Sequence edits in a minibinder against a putative SorC-family transcriptional regulator

A phenylalanine on one strand of the target, among aliphatic neighbours, forms a hydrophobic patch beneath the binder's second helix. The target is a putative SorC-family transcriptional regulator from Gammaproteobacteria, possibly a single domain of it, and the binder has 81 residues. All structures and effects of edits are computed rather than measured.

Target: MALISAMNADGQCNYYDDVPLLLTRKIKAKYYQWPAPRYAQSADEYEMWCTNRLFRSVSGVAREADVIFVGIGPLGTQSPIFKDGFINQAQMDELTARGGIGEILGRFIDAQGDVVDSEINRMITSYDIRQSHCPRIAAACGEHKRPAILAALKGGWINGLVTDEHTARWLLTR

Starting binder: DDDDETRPIYYIFNGIVYEEIDPDRYRSYDENGNYIGETSDDILDDALSDATERQREKIREVLRALAELGFEDLFEDLIVS

Structure prediction before any mutation:
């Protein structure tokens, strides 16, 4: 098993109370840091990362996965992706204006589960889980994530979910 | 008794919702919320019957680890093989 963590624009992984680090220790997984910032700063930088040998190697670990677990994040000033410095205010305002309501591995989606037409989604370096045909399971709970969870299910991003009772009941009434 | 954990976990696989009642006992519902039935079997054998046993074992290992950590919520950037 392999666990892969993200890096923000300043080169930081959020190692404090991170589930990835704790989970890695518990299941004795190999730990990988994704060898590029979550978002490239330009098309030229994006191309540089995508052709880098180390990037291809870690991307191969993700591509060969026969089981995937991911988080789902909301969009907004209280969202971890904003608070942890992956996106700035201007980027968040653009995503919101274009209908963004959440993200999967930093790829922003609207209420229908479609990728938001935005520069930041064109510069994303994360693995696109839509390429995989294996079980793709989100572990996500809480009221603030419910619209994003529904969108991920509608868009076929995930075919499994671990969640809380209130979220599950909410989803069933939709 | 000792299966009285107060944190029921819900699993959704391929449109079927599984409500954990007891450690090996689940109620299932379709995507419209209609009750299907109960099972005392491992839900992955049913819900992911077309997956390999190795894939199901990996899923069980991760789900157990998440439950032991008391964490049902992942932030970002977790890919498991």
């Amino acid at each position: 098993m392999a666990l892969i963590s993200a890096m923000n624009a300043d080169g930081q992984c959020n190692y404090y109370d991170d589930v990835p680090l704790l989970l890695t220790r518990k299941i004795k997984a190999k730990y990988y840091q994704w060898p590029a910032p979550r978002y490239a700063q330009s098309a030229d930088e994006y191309e540089m990362w995508c052709t880098n040998r180390l990037f291809r190697s870690v991307s191969g670990v993700a591509r060969e996965a026969d089981v995937i677990f991911v988080g789902i994040g909301p969009l907004g000033t209280q969202s971890p992706i904003f608070k942890d410095g992956f996106i700035n205010q201007a980027q968040m305002d653009e995503l919101t204006a274009r209908g963004g309501i959440g993200e999967i591995l930093g790829r922003f989606i609207d209420a229908q589960g479609d990728v938001v037409d935005s520069e930041i989604n064109r510069m994303i370096t994360s693995y696109d889980i839509r390429q995989s045909h294996c079980p793709r399971i989100a572990a996500a709970c809480g009221e603030h994530k419910r619209p994003a969870i529904l969108a991920a299910l509608k868009g076929g991003w995930i075919n499994g979910l671990v969640t809380d009772e209130h979220t599950a009941r909410w989803l069933l009434t939709r | 008794d000792d299966d009285d954990e107060t944190r029921p976990i819900y699993y959704i696989f391929n449109g079927i919702v599984y409500e954990e009642i007891d450690p090996d006992r689940y109620r299932s519902y379709d995507e419209n919320g209609n009750y299907i039935g109960e099972t005392s079997d491992d839900i992955l054998d049913d819900a992911l019957s077309d997956a390999t046993e190795r894939q199901r074992e990996k899923i069980r290992e991760v789900l157990r680890a998440l439950a032991e950590l008391g964490f049902e919520d992942l932030f970002e950037d977790l890919i498991v093989s």

The binder's first strand pairs with the target's backbone at L161 and T163, and the loop after its second helix reaches target R38 and K145. Edited positions always belong to the binder. Each mutant is made from the running best and compared with it.

The mutant with L to S at position 69 and E to P at position 72 is predicted to gain affinity. The serine nearly lets go of target L22, L23 and K26, while the proline trades a backbone hydrogen bond with target A140 for contact with V19. Proline may stiffen the loop, though neither edit is tested alone. Both are carried forward.

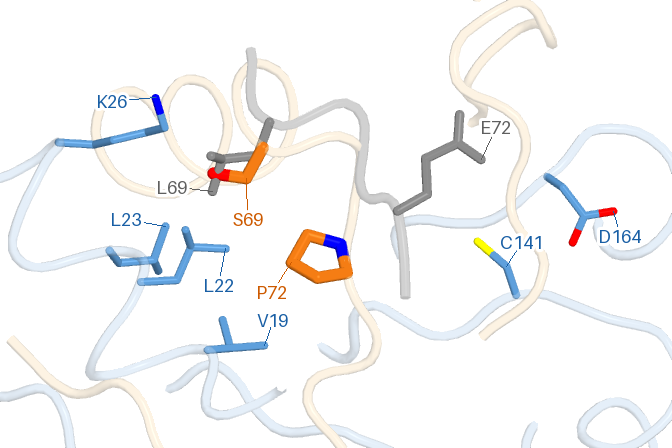
L to S at position 69 and E to P at position 72 near target V19, L22, L23 and K26, with old side chains gray, new ones orange and target residues blue. In every panel, a dashed line is a polar contact in that particular model; the text counts only contacts that most of the models share.

Two changes are made to the binder: I to E at position 59 and E to D at position 68. The predicted outcome for binding is a decline. In the second helix, the isoleucine touches target V67, F69, P135 and I137, but the glutamate keeps only V67, and a charge probably suits this nonpolar patch poorly. The shorter aspartate loses target K26. Both edits are dropped.

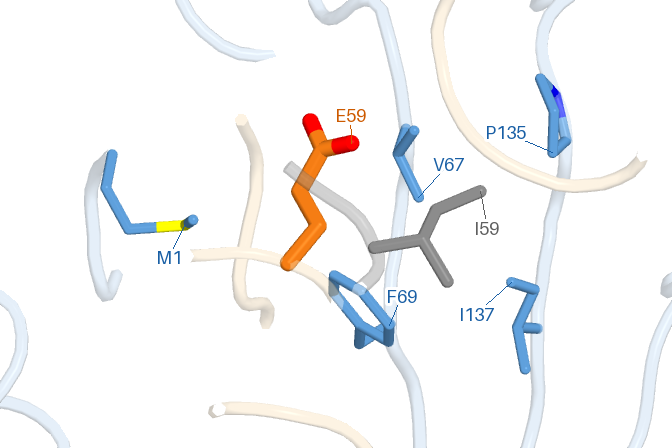
I to E at position 59, with target V67, F69, P135 and I137.

With L to F at position 74 and E to N at position 76, the binder is expected to bind about as before. The phenylalanine keeps most of the leucine's partners, including target V19, F69 and V70. The asparagine replaces a salt bridge to target R38 with a hydrogen bond. The running best stands.

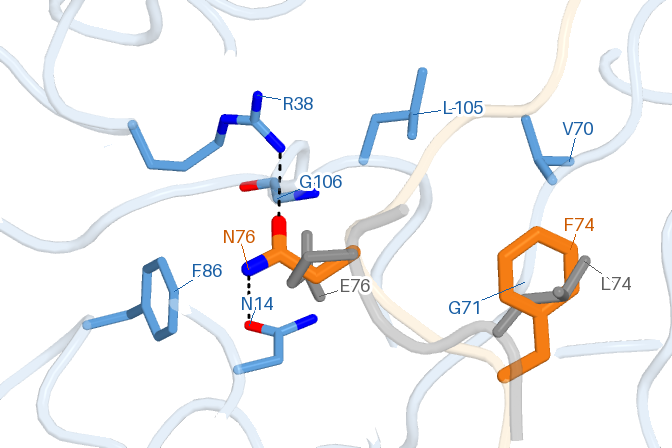
L to F at position 74 and E to N at position 76, with target R38, V70, G71 and F86.

For E to D at position 19 and E to W at position 31, modelled binding worsens. Strand position 19 loses a marginal contact with target R169, and the loop tryptophan gains target L153 and L171. These contacts do not explain the decline, and neither edit is kept.

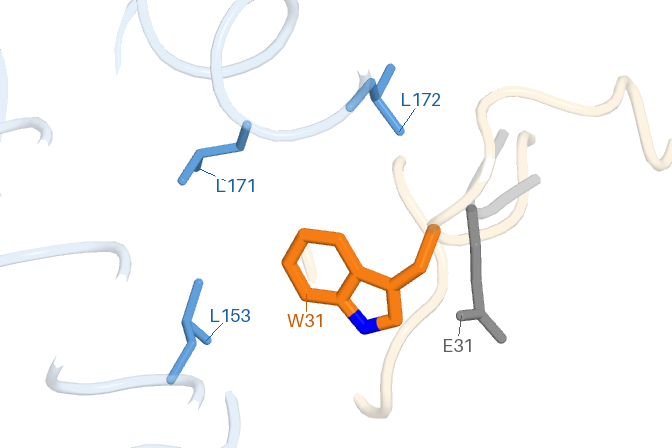
E to W at position 31, with target L153, L171 and L172.

The mutant with A to F at position 51 and L to S at position 66 shows decreased predicted affinity. The phenylalanine reaches from a loop to target C134 and P135, but the serine gives up the helix leucine's contact with target F69. That lost hydrophobic cover may be the cost. The pair is discarded.

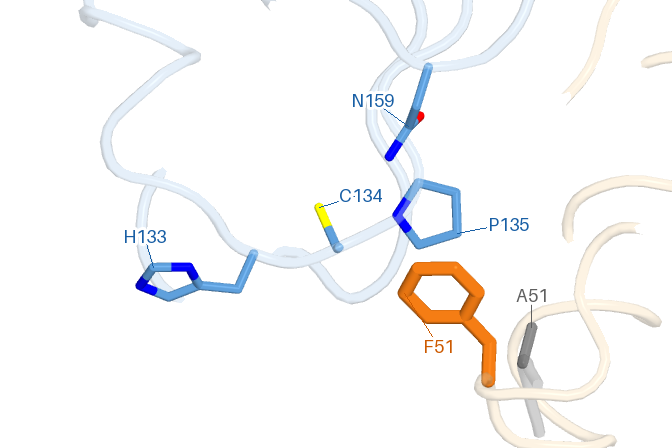
A to F at position 51, with target C134 and P135.

As a result of L to Y at position 63 and D to N at position 77, computed affinity decreases. The helix side chain shifts from target F69 to V162. The loop asparagine moves from target P20 to L3 and ends a like-charge approach to D18. Leaving F69 may outweigh that relief, and neither edit is retained.

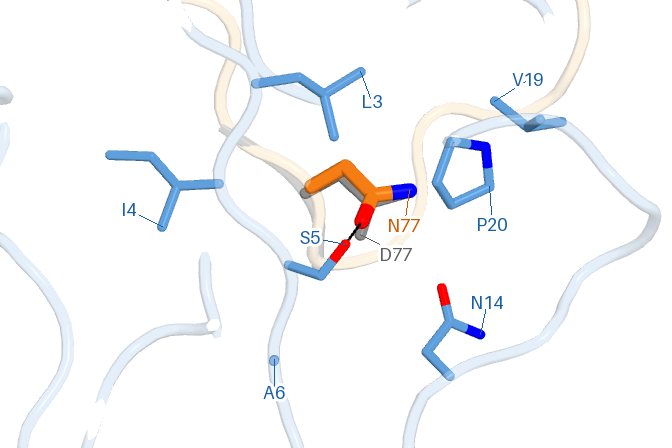
D to N at position 77, with target L3, S5 and P20.

The mutant with E to K at position 76 and D to S at position 77 is predicted to keep roughly the affinity of the running best. The lysine forms a salt bridge with target D84 in place of R38, which may compensate, and the serine only grazes the target. The edits are not adopted.

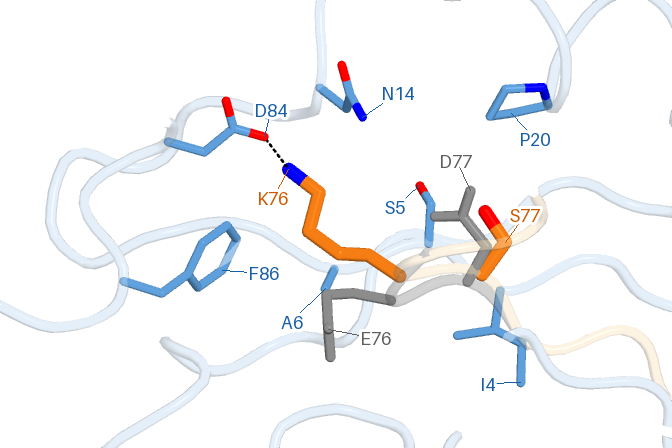
E to K at position 76 and D to S at position 77, with target S5, P20, D84 and F86.

The binder receives Y to W at position 10 and E to Q at position 76, and the predicted outcome is an improvement. The tryptophan preserves the strand pairing with target T163 and lies against E165, A168 and R169, replacing the tyrosine's hydrogen bond to R169. The glutamine hydrogen-bonds to target R38 and to E103, whose charge the glutamate shared. Either could contribute, although the earlier mutants that removed this repulsion showed no gain. Both edits join the running best.

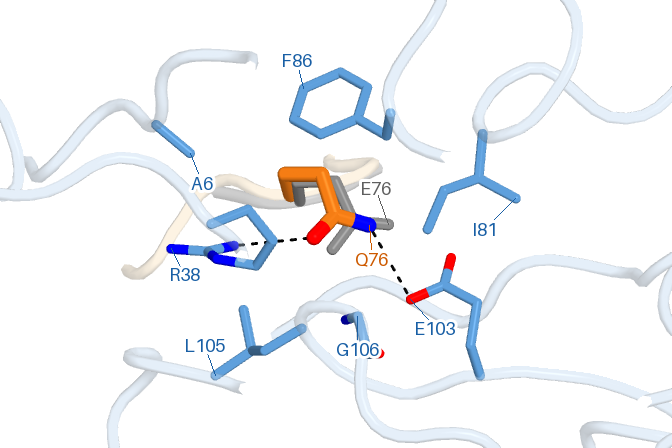
E to Q at position 76, with target R38, F86, E103, L105 and G106.

With Q to R at position 55 and L to G at position 74, the binder is expected to bind far less readily. The helix arginine gains a salt bridge to target D66 but loses the hydrogen bond to its backbone and the contact with V67. The glycine abandons target V19, F69, V70, G71 and A139. Since the mutant with phenylalanine here held steady, losing hydrophobic bulk is a plausible cause. Both edits are dropped.

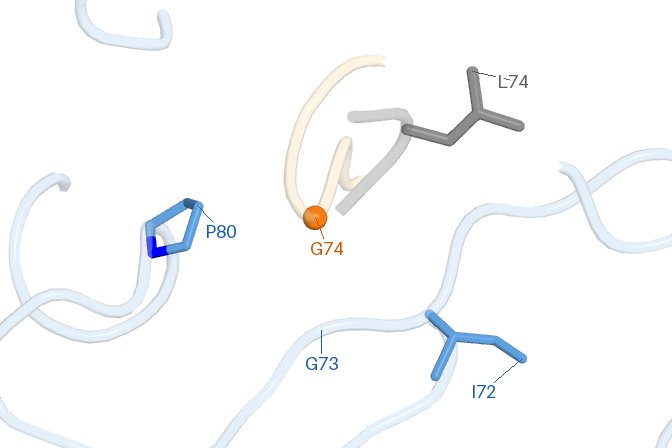
L to G at position 74, with target I72, G73 and P80 and the old binder laid onto the new pose.

For D to F at position 1 and E to R at position 19, modelled binding is about steady. The terminal phenylalanine finds target R169, while position 19 turns its salt bridge with that residue into a like-charge approach. The effects may cancel or both be small. The running best is unchanged.

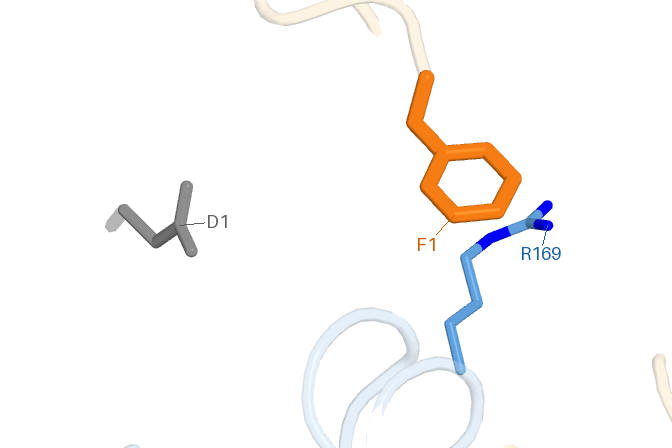
D to F at position 1, with target R169 and the old binder laid onto the new pose.

The mutant with W to Y at position 10 and Y to F at position 11 has lower predicted affinity. Position 11 still touches target V162, whereas the restored tyrosine lacks the tryptophan's contact with target R169. This suggests that the larger ring helps, without isolating it. Neither edit is kept.

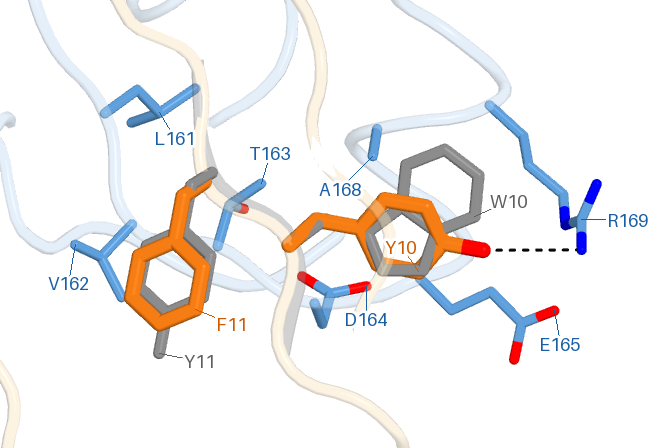
W to Y at position 10 and Y to F at position 11, with target V162, E165, A168 and R169.

After D to S at position 1 and S to N at position 81, computed affinity roughly holds. Neither residue at position 1 engages the target steadily. In the terminal strand, the asparagine keeps backbone pairing with target V67, apparently enough despite losing M1 and D66. The running best stays.

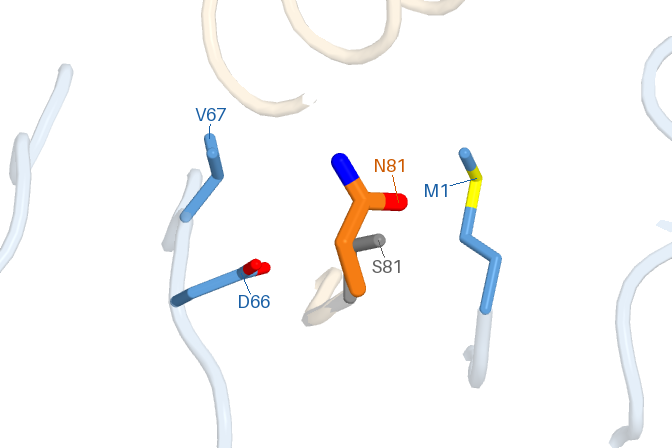
S to N at position 81, with target M1, D66 and V67.

The mutant with Q to D at position 76 and V to I at position 80 should, by prediction, keep about the same affinity. The aspartate restores both the salt bridge to target R38 and the like charge near E103. The isoleucine extends the terminal strand's contacts to target I4, V61 and I68. With no net benefit, both are set aside.

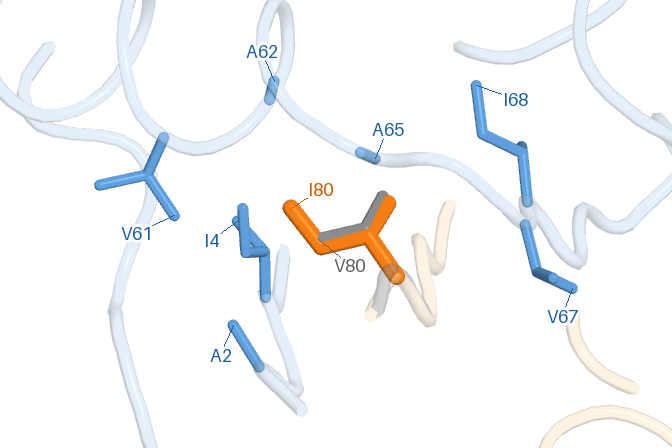
V to I at position 80, with target A2, I4, V61, A62, A65 and I68.

The next changes are D to L at position 1 and E to N at position 61, and predicted binding is essentially unchanged. The leucine finds no steady partner, and the helix asparagine largely withdraws from target I27, suggesting that this contact matters little. Neither is carried forward.

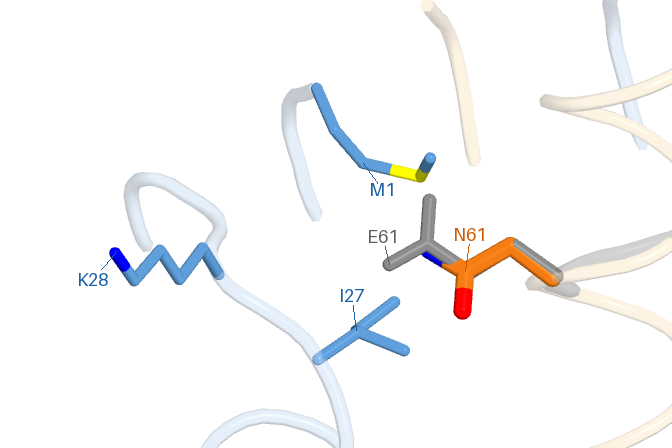
E to N at position 61, with target M1, I27 and K28.

Given D to E at position 3 and K to R at position 58, the binder is expected to bind much as before. Position 3 stays clear of the target. The helix arginine touches target M1 instead of V67 and loses the salt bridge to D66, which therefore seems dispensable. The running best remains.

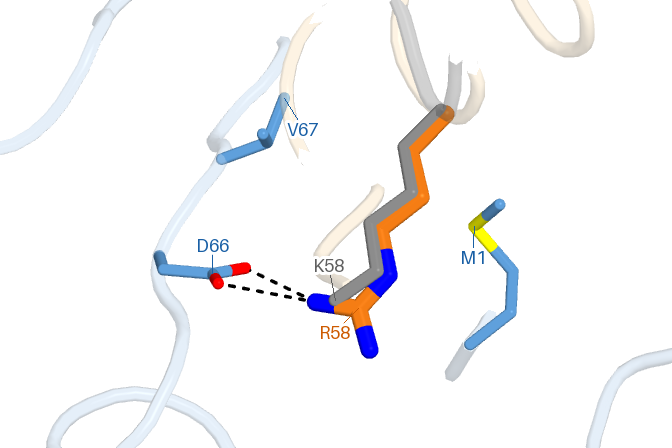
K to R at position 58, with target M1, D66 and V67.

For V to T at position 17 and L to I at position 66, modelled binding improves. The strand threonine still meets target L172, and the helix isoleucine still meets target F69. Binder F71 gains target A139, A140 and C141, so a resettled loop may be responsible, but neither edit can be credited alone. Both are carried forward.

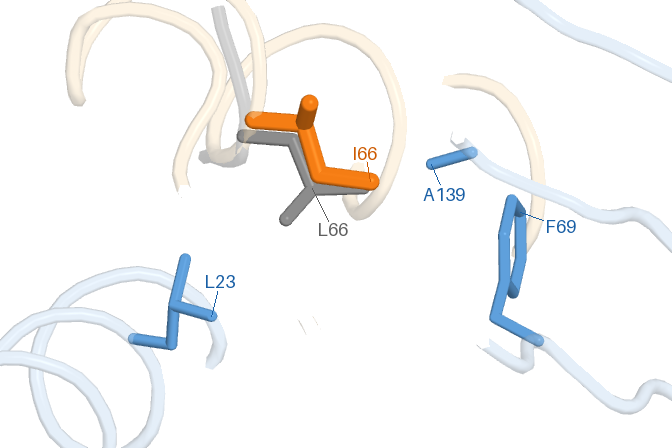
L to I at position 66, with target L23, F69 and A139.

Predicted affinity falls for the mutant with A to S at position 65 and S to K at position 81. The helix serine loosens the alanine's contact with target K26. The lysine retains backbone pairing with target D66 and V67 and touches M1, but loses the serine's other hydrogen bond to D66. Either loss could matter, and the pair is discarded.

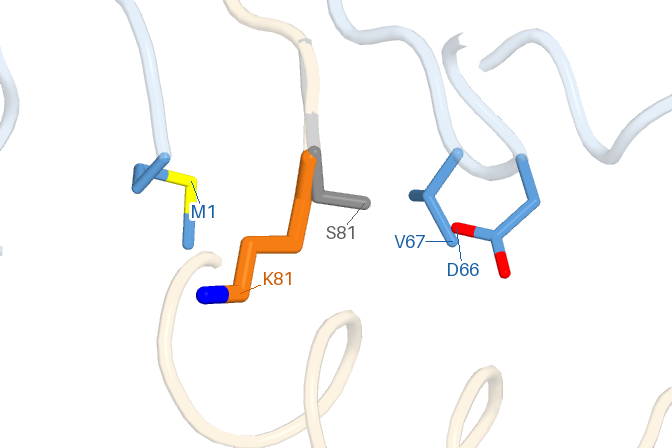
S to K at position 81, with target M1, D66 and V67.

As a result of P to M at position 8 and E to P at position 68, computed affinity drops sharply. The original loop proline touches target E165, and the glutamate forms a salt bridge with target K26. The mutant cannot be placed reliably, so its contacts are unknown, though a proline could disrupt the second helix. Both edits are dropped.

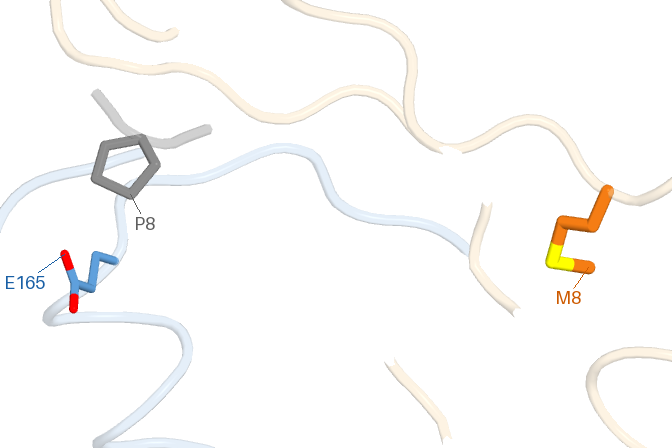
P to M at position 8, with target E165 and the mutant laid onto the earlier design's pose.

The best design overall carries W10, T17, I66, S69, P72 and Q76. It is predicted to bind far better than the start, with a confidently modelled interface.

Final binder: DDDDETRPIWYIFNGITYEEIDPDRYRSYDENGNYIGETSDDILDDALSDATERQREKIREVLRAIAESGFPDLFQDLIVS

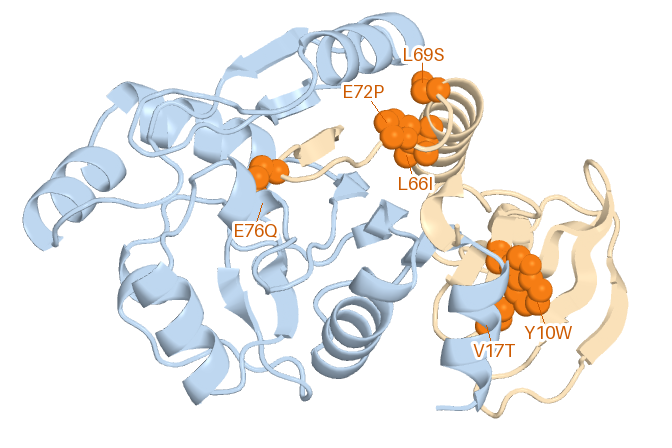
The final complex, with the target pale blue, the binder pale orange and side chains that differ from the start as orange spheres.

The predictions favor a binder that pairs its backbone with the target in two places: binder residues 10 to 14 along target N159 to T163, and binder residues 78 to 81 along target A2, I4 and D66 to F69. They favor aliphatic side chains at binder positions 59, 63 and 66 around target F69, a bulky hydrophobic residue at 74, and tryptophan at 10 against target E165, A168 and R169. Serine at 69 with proline at 72 is favored as a pair, as is threonine at 17 with isoleucine at 66. Position 76 accepts varied polar residues, and glutamine there can bond to both target R38 and E103.

Because the edits come in pairs, the cautions are inferences. The predictions disfavor charged or polar residues over target F69, glycine at binder position 74 and proline at 68 in the helix. Extra peripheral contacts and individual salt bridges bring no dependable gain.